# Side-chain swaps in a minibinder against HNS binding protein

The target was the HNS binding protein of Pektosvirus.

Target sequence: MAKTLSFNFKGTFSVVINSEDEQCFMGKLMESAKSPEGANGEDRYLLIESLMYGPEIAMHSAIRKAAGKAIRESLLDGGAVRVAPVQVR

Starting binder sequence: MKKEKTKEELKEEAKRLYAEMVKKVKSGKATWKDERKYISDMIKVFVKLSDFMGMKGILNFRKSLQKEYNQ

A model of the two together, with the target as the first chain:
């Protein structure tokens, strides 16, 4: 007889960034925008954020998405089922 | 008479591009096509400006655009 154990979690984390991180992030983003395809999808969103509101806001968005994906993938790799999208704010 | 692009001319172009995009965003009329055009045009200007002021300078200049045009 199979049993389902369900869990919820909530937590916070912080990432420290400095001016060199911002410069590196912006440089890579600008370099990616030079490709013949143009900026698509996530890169386009990050480019608008960085150009309009600055690299800090765009890095926050990029890290938020990457962390959510990484957490979900780790849970799935560990055998979890019915993993809801992991939202990072 | 032949004019070369100067740092000041590039800065004025960036100001125009930024202000126009802010206007579209605040009015709610910015489209996906507007976003793609803005990225393409502004990246070209910023790449050229980076030759004059470096990446740190570009980030400082971008911040000044926001303070002036995107209150």
């Amino acid at each position: 007889m199979a049993k389902t154990l369900s869990f919820n979690f909530k937590g916070t984390f912080s990432v420290v960034i400095n001016s060199e991180d911002e410069q590196c992030f912006m440089g890579k983003l600008m370099e990616s925008a030079k490709s013949p395809e143009g900026a698509n999808g996530e890169d386009r969103y990050l480019l608008i954020e960085s150009l309009m509101y600055g690299p800090e806001i765009a890095m926050h968005s990029a890290i938020r998405k990457a962390a959510g994906k990484a957490i979900r993938e780790s849970l799935l790799d560990g055998g979890a089922v019915r993993v809801a999208p992991v939202q990072v704010r | 008479m032949k004019k070369e692009k100067t740092k000041e001319e590039l800065k004025e172009e960036a100001k125009r591009l930024y202000a126009e995009m802010v206007k579209k965003v605040k009015s709610g009329k910015a489209t996906w096509k507007d976003e793609r055009k803005y990225i393409s045009d502004m990246i070209k200007v910023f790449v050229k400006l980076s030759d004059f002021m470096g990446m740190k300078g570009i980030l400082n200049f971008r911040k000044s655009l926001q303070k002036e045009y995107n209150q």

Binding was never measured; every structure and outcome described here was computed.

## 1. Position 25

Leucine in place of the binder's Val25 gave a poorer predicted binder than the starting design, which remained the current lead. On helix 1, valine had grazed target Tyr53, and leucine only brushed Met52 and Tyr53. Binder Tyr38 lost contact with target Leu51, and binder Gln66 with Tyr53, so the extra bulk may have shifted the fit.

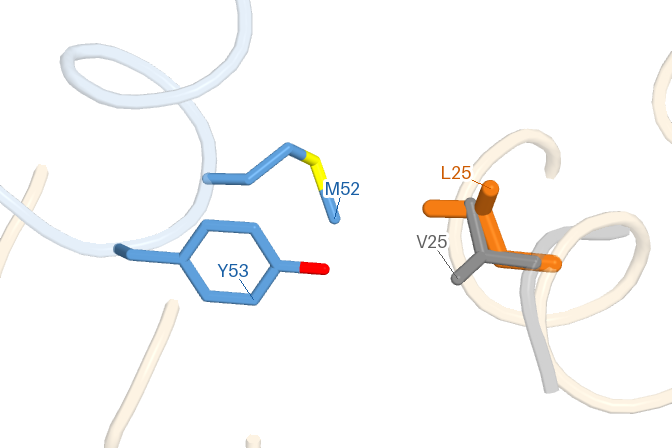
Leucine (orange) in place of Val25 (gray), with target Met52 and Tyr53 in blue. In every panel, a dashed line is a polar contact in that particular model; some don't hold up in repeat predictions, and the text doesn't count them.

## 2. Positions 1 and 21

With serine in place of Met1 and phenylalanine in place of Met21, predicted affinity fell sharply. Met1 had made no lasting contact, whereas Met21, on helix 1, had rested against target Met52. The mutant could not be placed reliably on the target. A rigid ring crowding Met52 was a plausible cause, though neither swap was tested alone.

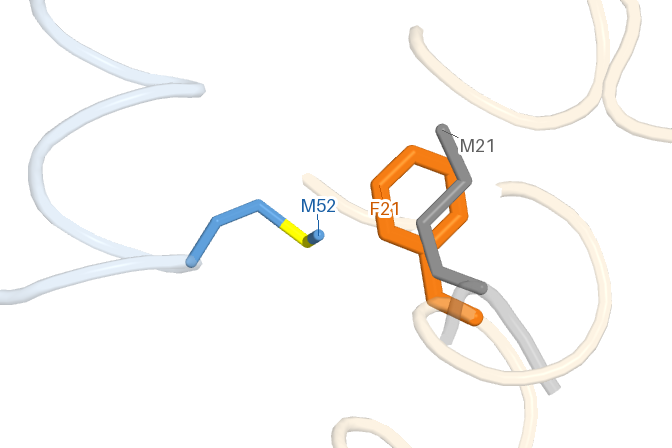
Phenylalanine in place of Met21, with target Met52.

## 3. Position 17

Isoleucine in place of Leu17 came out behind in the prediction. Neither side chain engaged the target, but binder Tyr18 and Met21 both lost their hold on target Met52. Branching closer to the backbone may have disturbed how helix 1 presented them.

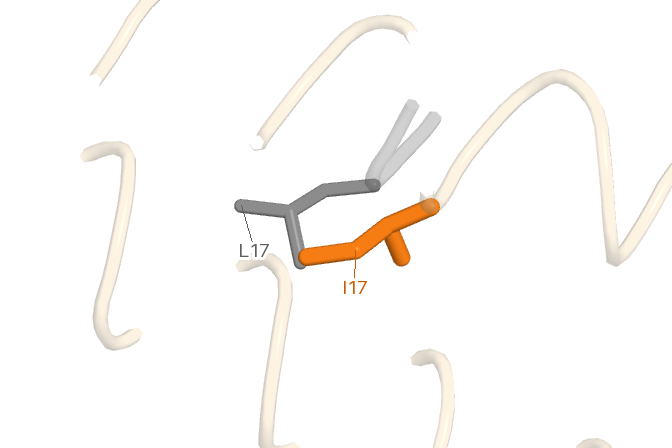
Isoleucine in place of Leu17, with no target residue nearby.

## 4. Position 59

Isoleucine in place of Leu59 made a far poorer predicted binder. From helix 3, leucine had nestled among target Glu22, Gln23, Met26 and Pro55; the mutant yielded no trustworthy complex. Since the two residues are isomers, this site probably depended on shape as well as hydrophobicity.

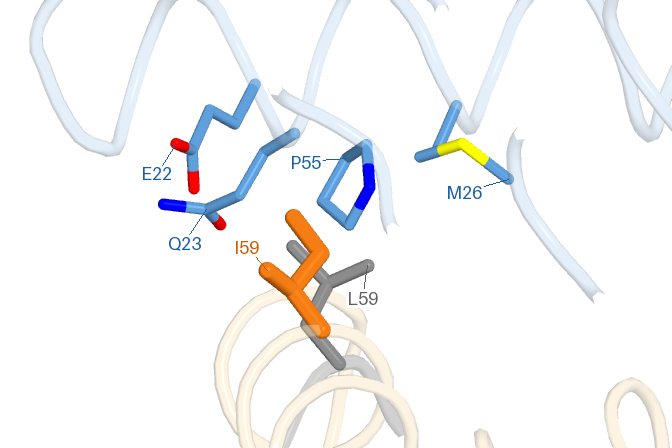
Isoleucine in place of Leu59, with target Glu22, Gln23, Met26 and Pro55.

## 5. Positions 40 and 71

With aspartate in place of Ser40 and asparagine in place of Gln71, predicted affinity rose. Ser40, on helix 2, had lacked a steady partner, but aspartate formed a salt bridge with target Arg44. The terminal residue 71 made no lasting contact in either form. The charge pair was thus the likelier cause, although the swaps were not separated. Both were carried forward in the current lead.

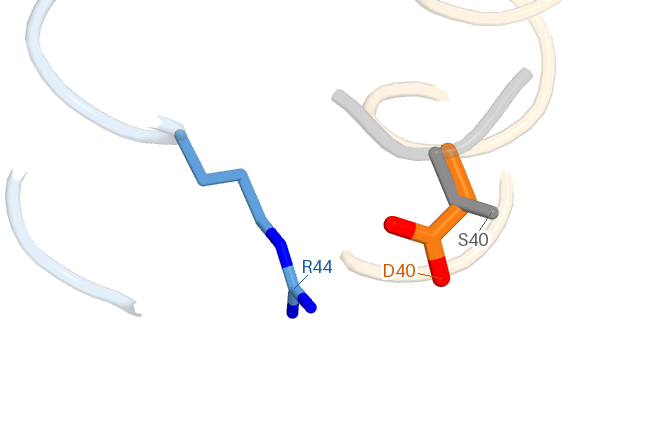
Aspartate in place of Ser40, with target Arg44 and the old binder overlaid on the new pose.

## 6. Position 68

The modelled interface deteriorated with lysine in place of Glu68. This helix 3 position had no steady target contact before or after. Binder Trp32 parted from target Tyr45, and binder Met42 from target Ile48, but the contacts did not reveal how the charge reversal acted.

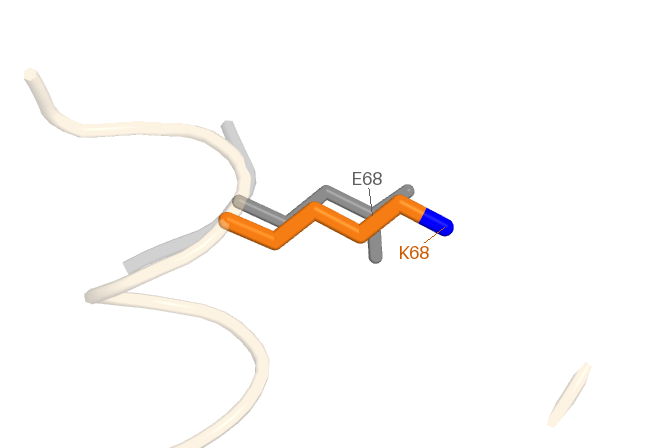
Lysine in place of Glu68, with no target residue nearby.

## 7. Positions 18 and 55

A mutant with leucine in place of Tyr18 and serine in place of Met55 came out behind in the prediction. Tyr18 had lain against target Met52 and hydrogen-bonded to its backbone; leucine did neither. Met55, on helix 3, had covered target Gln23, Met26, Gly27 and Met30. Serine hydrogen-bonded to the backbone of Gln23 and Gly27 but reached neither methionine. Either loss could have outweighed the new bonds.

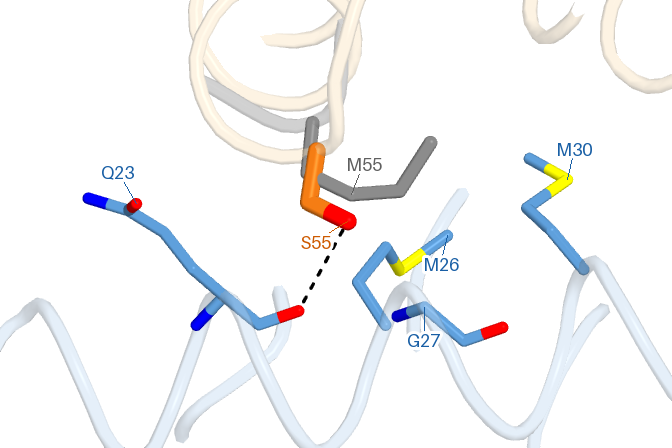
Serine in place of Met55, with target Gln23, Met26, Gly27 and Met30.

## 8. Position 39

The modelled interface improved with glutamate in place of Ile39. Isoleucine, on helix 2, had touched target Ile48. Glutamate kept that contact while lying along target Arg44 and forming a salt bridge with it, and the backbone of binder Arg36 gained a hydrogen bond to Arg44. Glutamate apparently suited this boundary, offering methylenes to Ile48 and a carboxylate to the arginine. This mutant became the current lead.

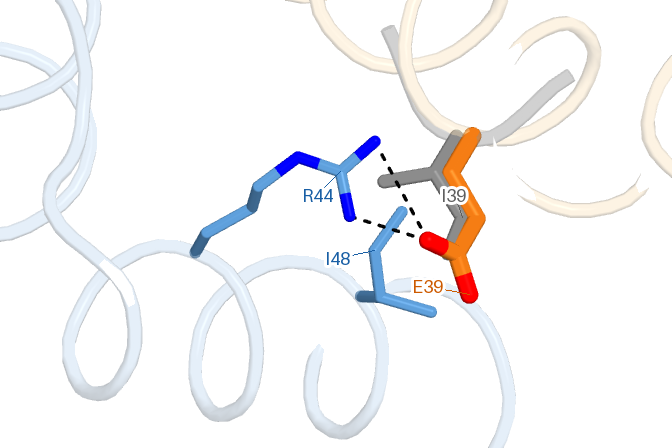
Glutamate in place of Ile39, with target Arg44 and Ile48.

## 9. Position 42

Isoleucine in place of Met42 left predicted affinity about the same. Methionine, on helix 2, had pressed against target Leu51 and Met52, while isoleucine only skimmed Ile48 and Met52. Close packing here seemed dispensable, but the swap was not kept.

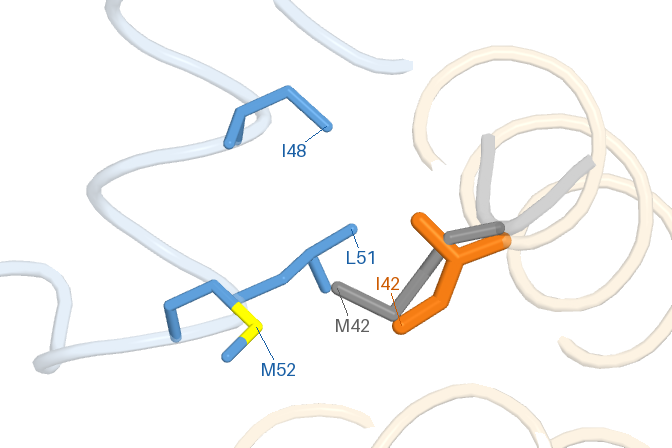
Isoleucine in place of Met42, with target Ile48, Leu51 and Met52.

## 10. Position 42

Leucine in place of Met42 came out level with the current lead in the prediction. It retained the contact with target Leu51 and gave up Met52, suggesting that another hydrophobic residue of similar size could serve.

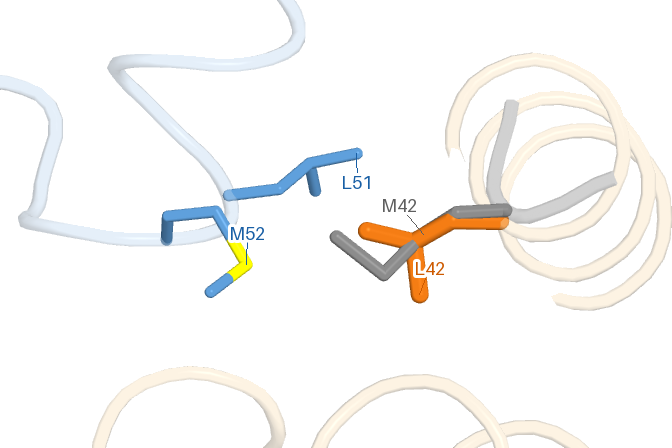
Leucine in place of Met42, with target Leu51 and Met52.

## 11. Positions 3 and 42

Arginine in place of Lys3, together with leucine in place of Met42, gave a comparable predicted binder. Position 3, in the opening loop, stayed positive and unengaged, and leucine again met target Leu51. Neither swap was retained.

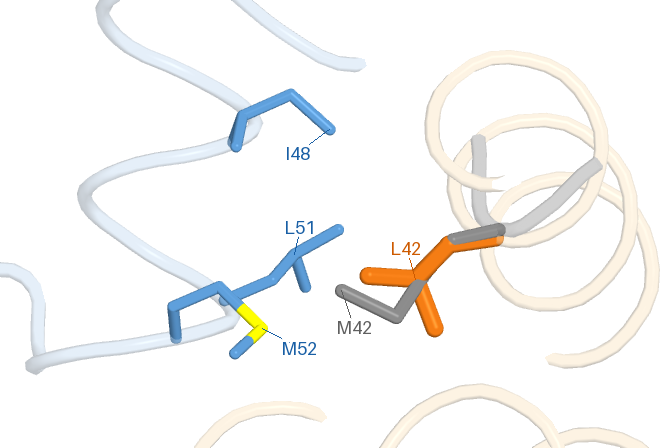
Leucine in place of Met42, with target Ile48, Leu51 and Met52.

## 12. Positions 36 and 68

With asparagine in place of Arg36 and lysine in place of Glu68, predicted affinity hardly moved, and the current lead stood. Asparagine preserved the backbone hydrogen bond to target Arg44 while removing both a like charge and side-chain packing, effects that may have cancelled. Lys68 again found no partner; its earlier penalty was either absent or offset.

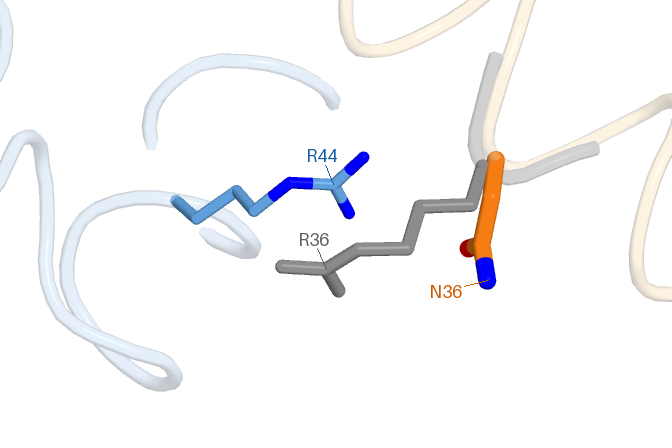
Asparagine in place of Arg36, with target Arg44.

## 13. Positions 7 and 21

Arginine in place of Lys7 and phenylalanine in place of Met21 produced a poorer predicted binder. Position 7, on helix 1, stayed out of the interface. Phenylalanine lost methionine's contact with target Met52, and binder Tyr18 lost its packing and hydrogen bond there too. This pointed to the ring without isolating it.

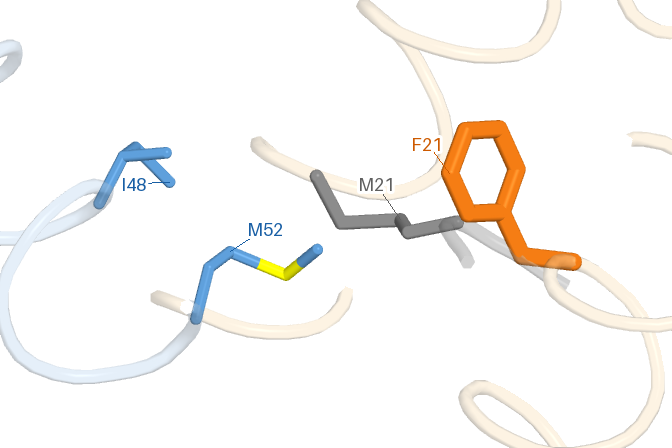
Phenylalanine in place of Met21, with target Ile48 and Met52.

## 14. Positions 42 and 50

Leucine in place of Met42 and threonine in place of Ser50 roughly tied with the current lead in the prediction and were not adopted. Leucine still touched target Leu51. Serine had grazed target Lys34, whereas threonine leaned on target Met30, perhaps compensating for a lost salt bridge between binder Asp51 and Lys34.

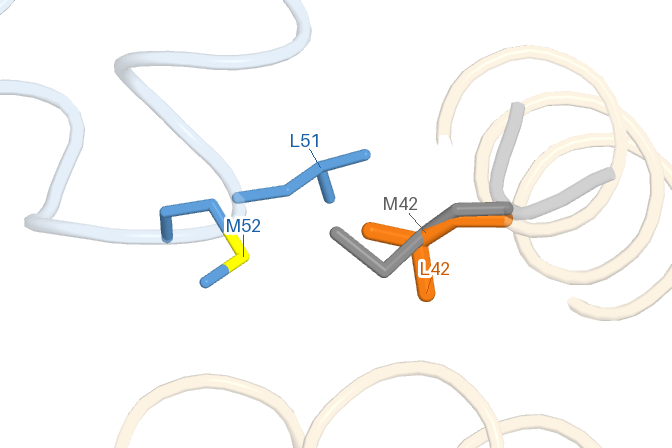
Leucine in place of Met42, with target Leu51 and Met52.

## 15. Position 55

Tyrosine in place of Met55 made no appreciable difference to predicted affinity. The ring kept contact with target Gly27 and Met30 and exchanged Gln23 and Met26 for a hydrogen bond to target Glu31. The trade appeared even, and methionine stayed.

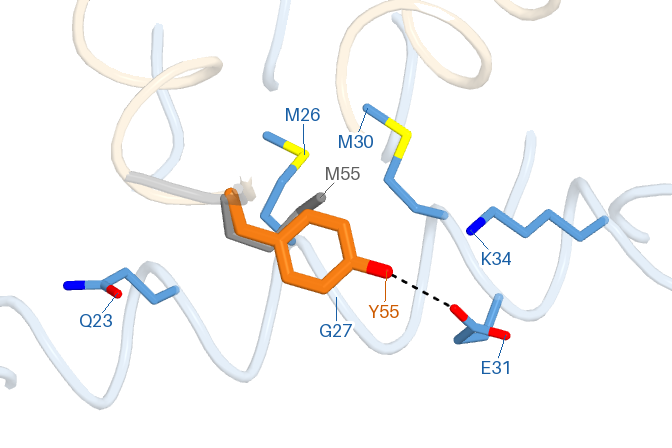
Tyrosine in place of Met55, with target Gln23, Met26, Gly27, Met30, Glu31 and Lys34.

## 16. Positions 21 and 47

With phenylalanine in place of Met21 and tyrosine in place of Val47, the modelled interface deteriorated severely. Position 21 again lost target Met52, and binder Tyr18 its hydrogen bond. On helix 2, valine had touched target Lys34, but tyrosine met Ala33 instead. Contacts with target Arg44 also thinned, so the rings may have displaced the binder, in unknown shares.

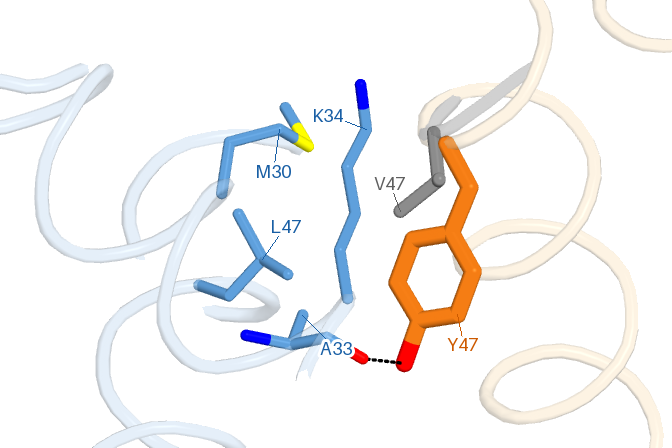
Tyrosine in place of Val47, with target Met30, Ala33, Lys34 and Leu47.

## 17. Position 58

Asparagine in place of Ile58 came out far behind in the prediction. Isoleucine, on helix 3, had only brushed target Met26, Met30 and Leu51, yet the mutant had no dependable binding mode. A polar amide may have been costly in these nonpolar surroundings, or may have unsettled the binder's fold.

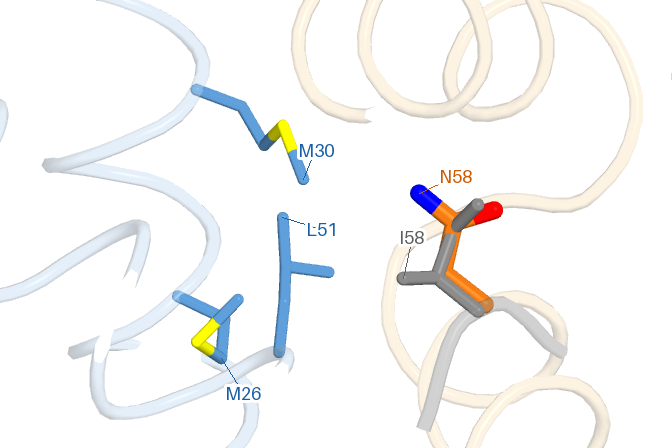
Asparagine in place of Ile58, with target Met26, Met30 and Leu51.

## 18. Positions 58 and 62

With valine in place of Ile58 and histidine in place of Arg62, predicted affinity fell steeply. From helix 3, Arg62 had hydrogen-bonded to the backbone of target Ser50, Leu51 and Met52 and lain against Leu51 and Gly54. No reliable complex emerged. Histidine probably lacked arginine's reach, though the smaller residue at 58 could also have contributed.

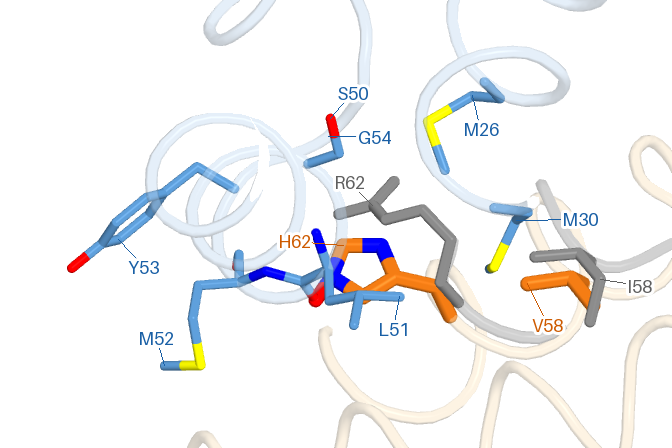
Histidine in place of Arg62 and valine in place of Ile58, with target Met26, Met30 and Ser50 through Gly54.

## 19. Positions 55 and 62

Serine in place of Met55 and leucine in place of Arg62 made a poorer predicted binder. Serine merely skimmed target Gln23 and Gly27, without reaching Met26 or Met30. Leucine kept contact with target Leu51 but could not supply arginine's hydrogen bonds to the backbone. Both losses plausibly mattered.

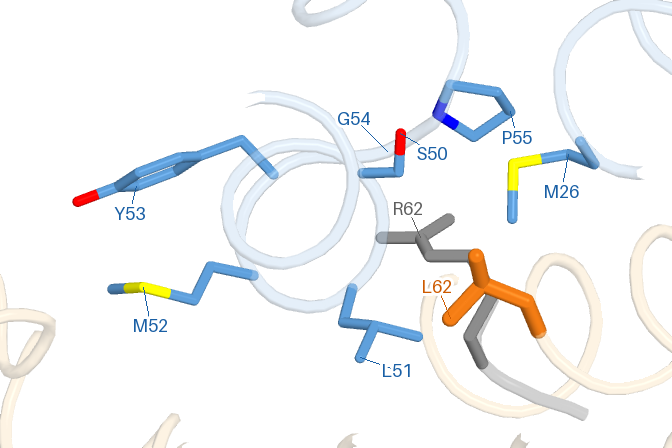
Leucine in place of Arg62, with target Met26 and Ser50 through Pro55.

## The final design and what the target favored

Mutant 8 was the best overall, and a far better predicted binder than the starting design. It carried glutamate in place of Ile39, aspartate in place of Ser40 and asparagine in place of Gln71.

Final binder sequence: MKKEKTKEELKEEAKRLYAEMVKKVKSGKATWKDERKYEDDMIKVFVKLSDFMGMKGILNFRKSLQKEYNN

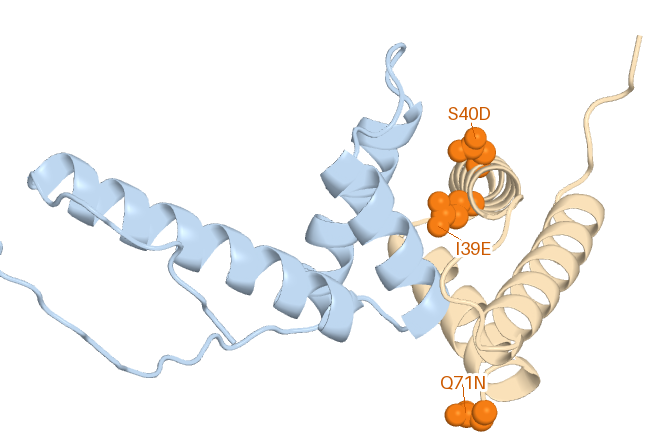
The final complex, with the target pale blue, the binder pale orange and side chains that differ from the start as orange spheres.

The predictions favored acidic side chains at binder positions 39 and 40, facing target Arg44, with the cleaner evidence for Glu39. Around target Met52, they favored keeping the binder's flexible Met21 and the long hydrogen-bond donors Tyr18 and Arg62, which reached the target's backbone. Near target Met26 and Met30, they favored leucine at binder position 59, nonpolar isoleucine at 58, and a large residue, methionine or tyrosine, at 55. Position 42 accepted methionine, leucine or isoleucine.

The predictions argued against isoleucine at 17 or 59, leucine at 25 and asparagine at 58, showing that even conservative or peripheral swaps could be costly. On the evidence of paired swaps only, they also discouraged phenylalanine at 21, tyrosine at 47, serine at 55, and shorter replacements for Tyr18 or Arg62.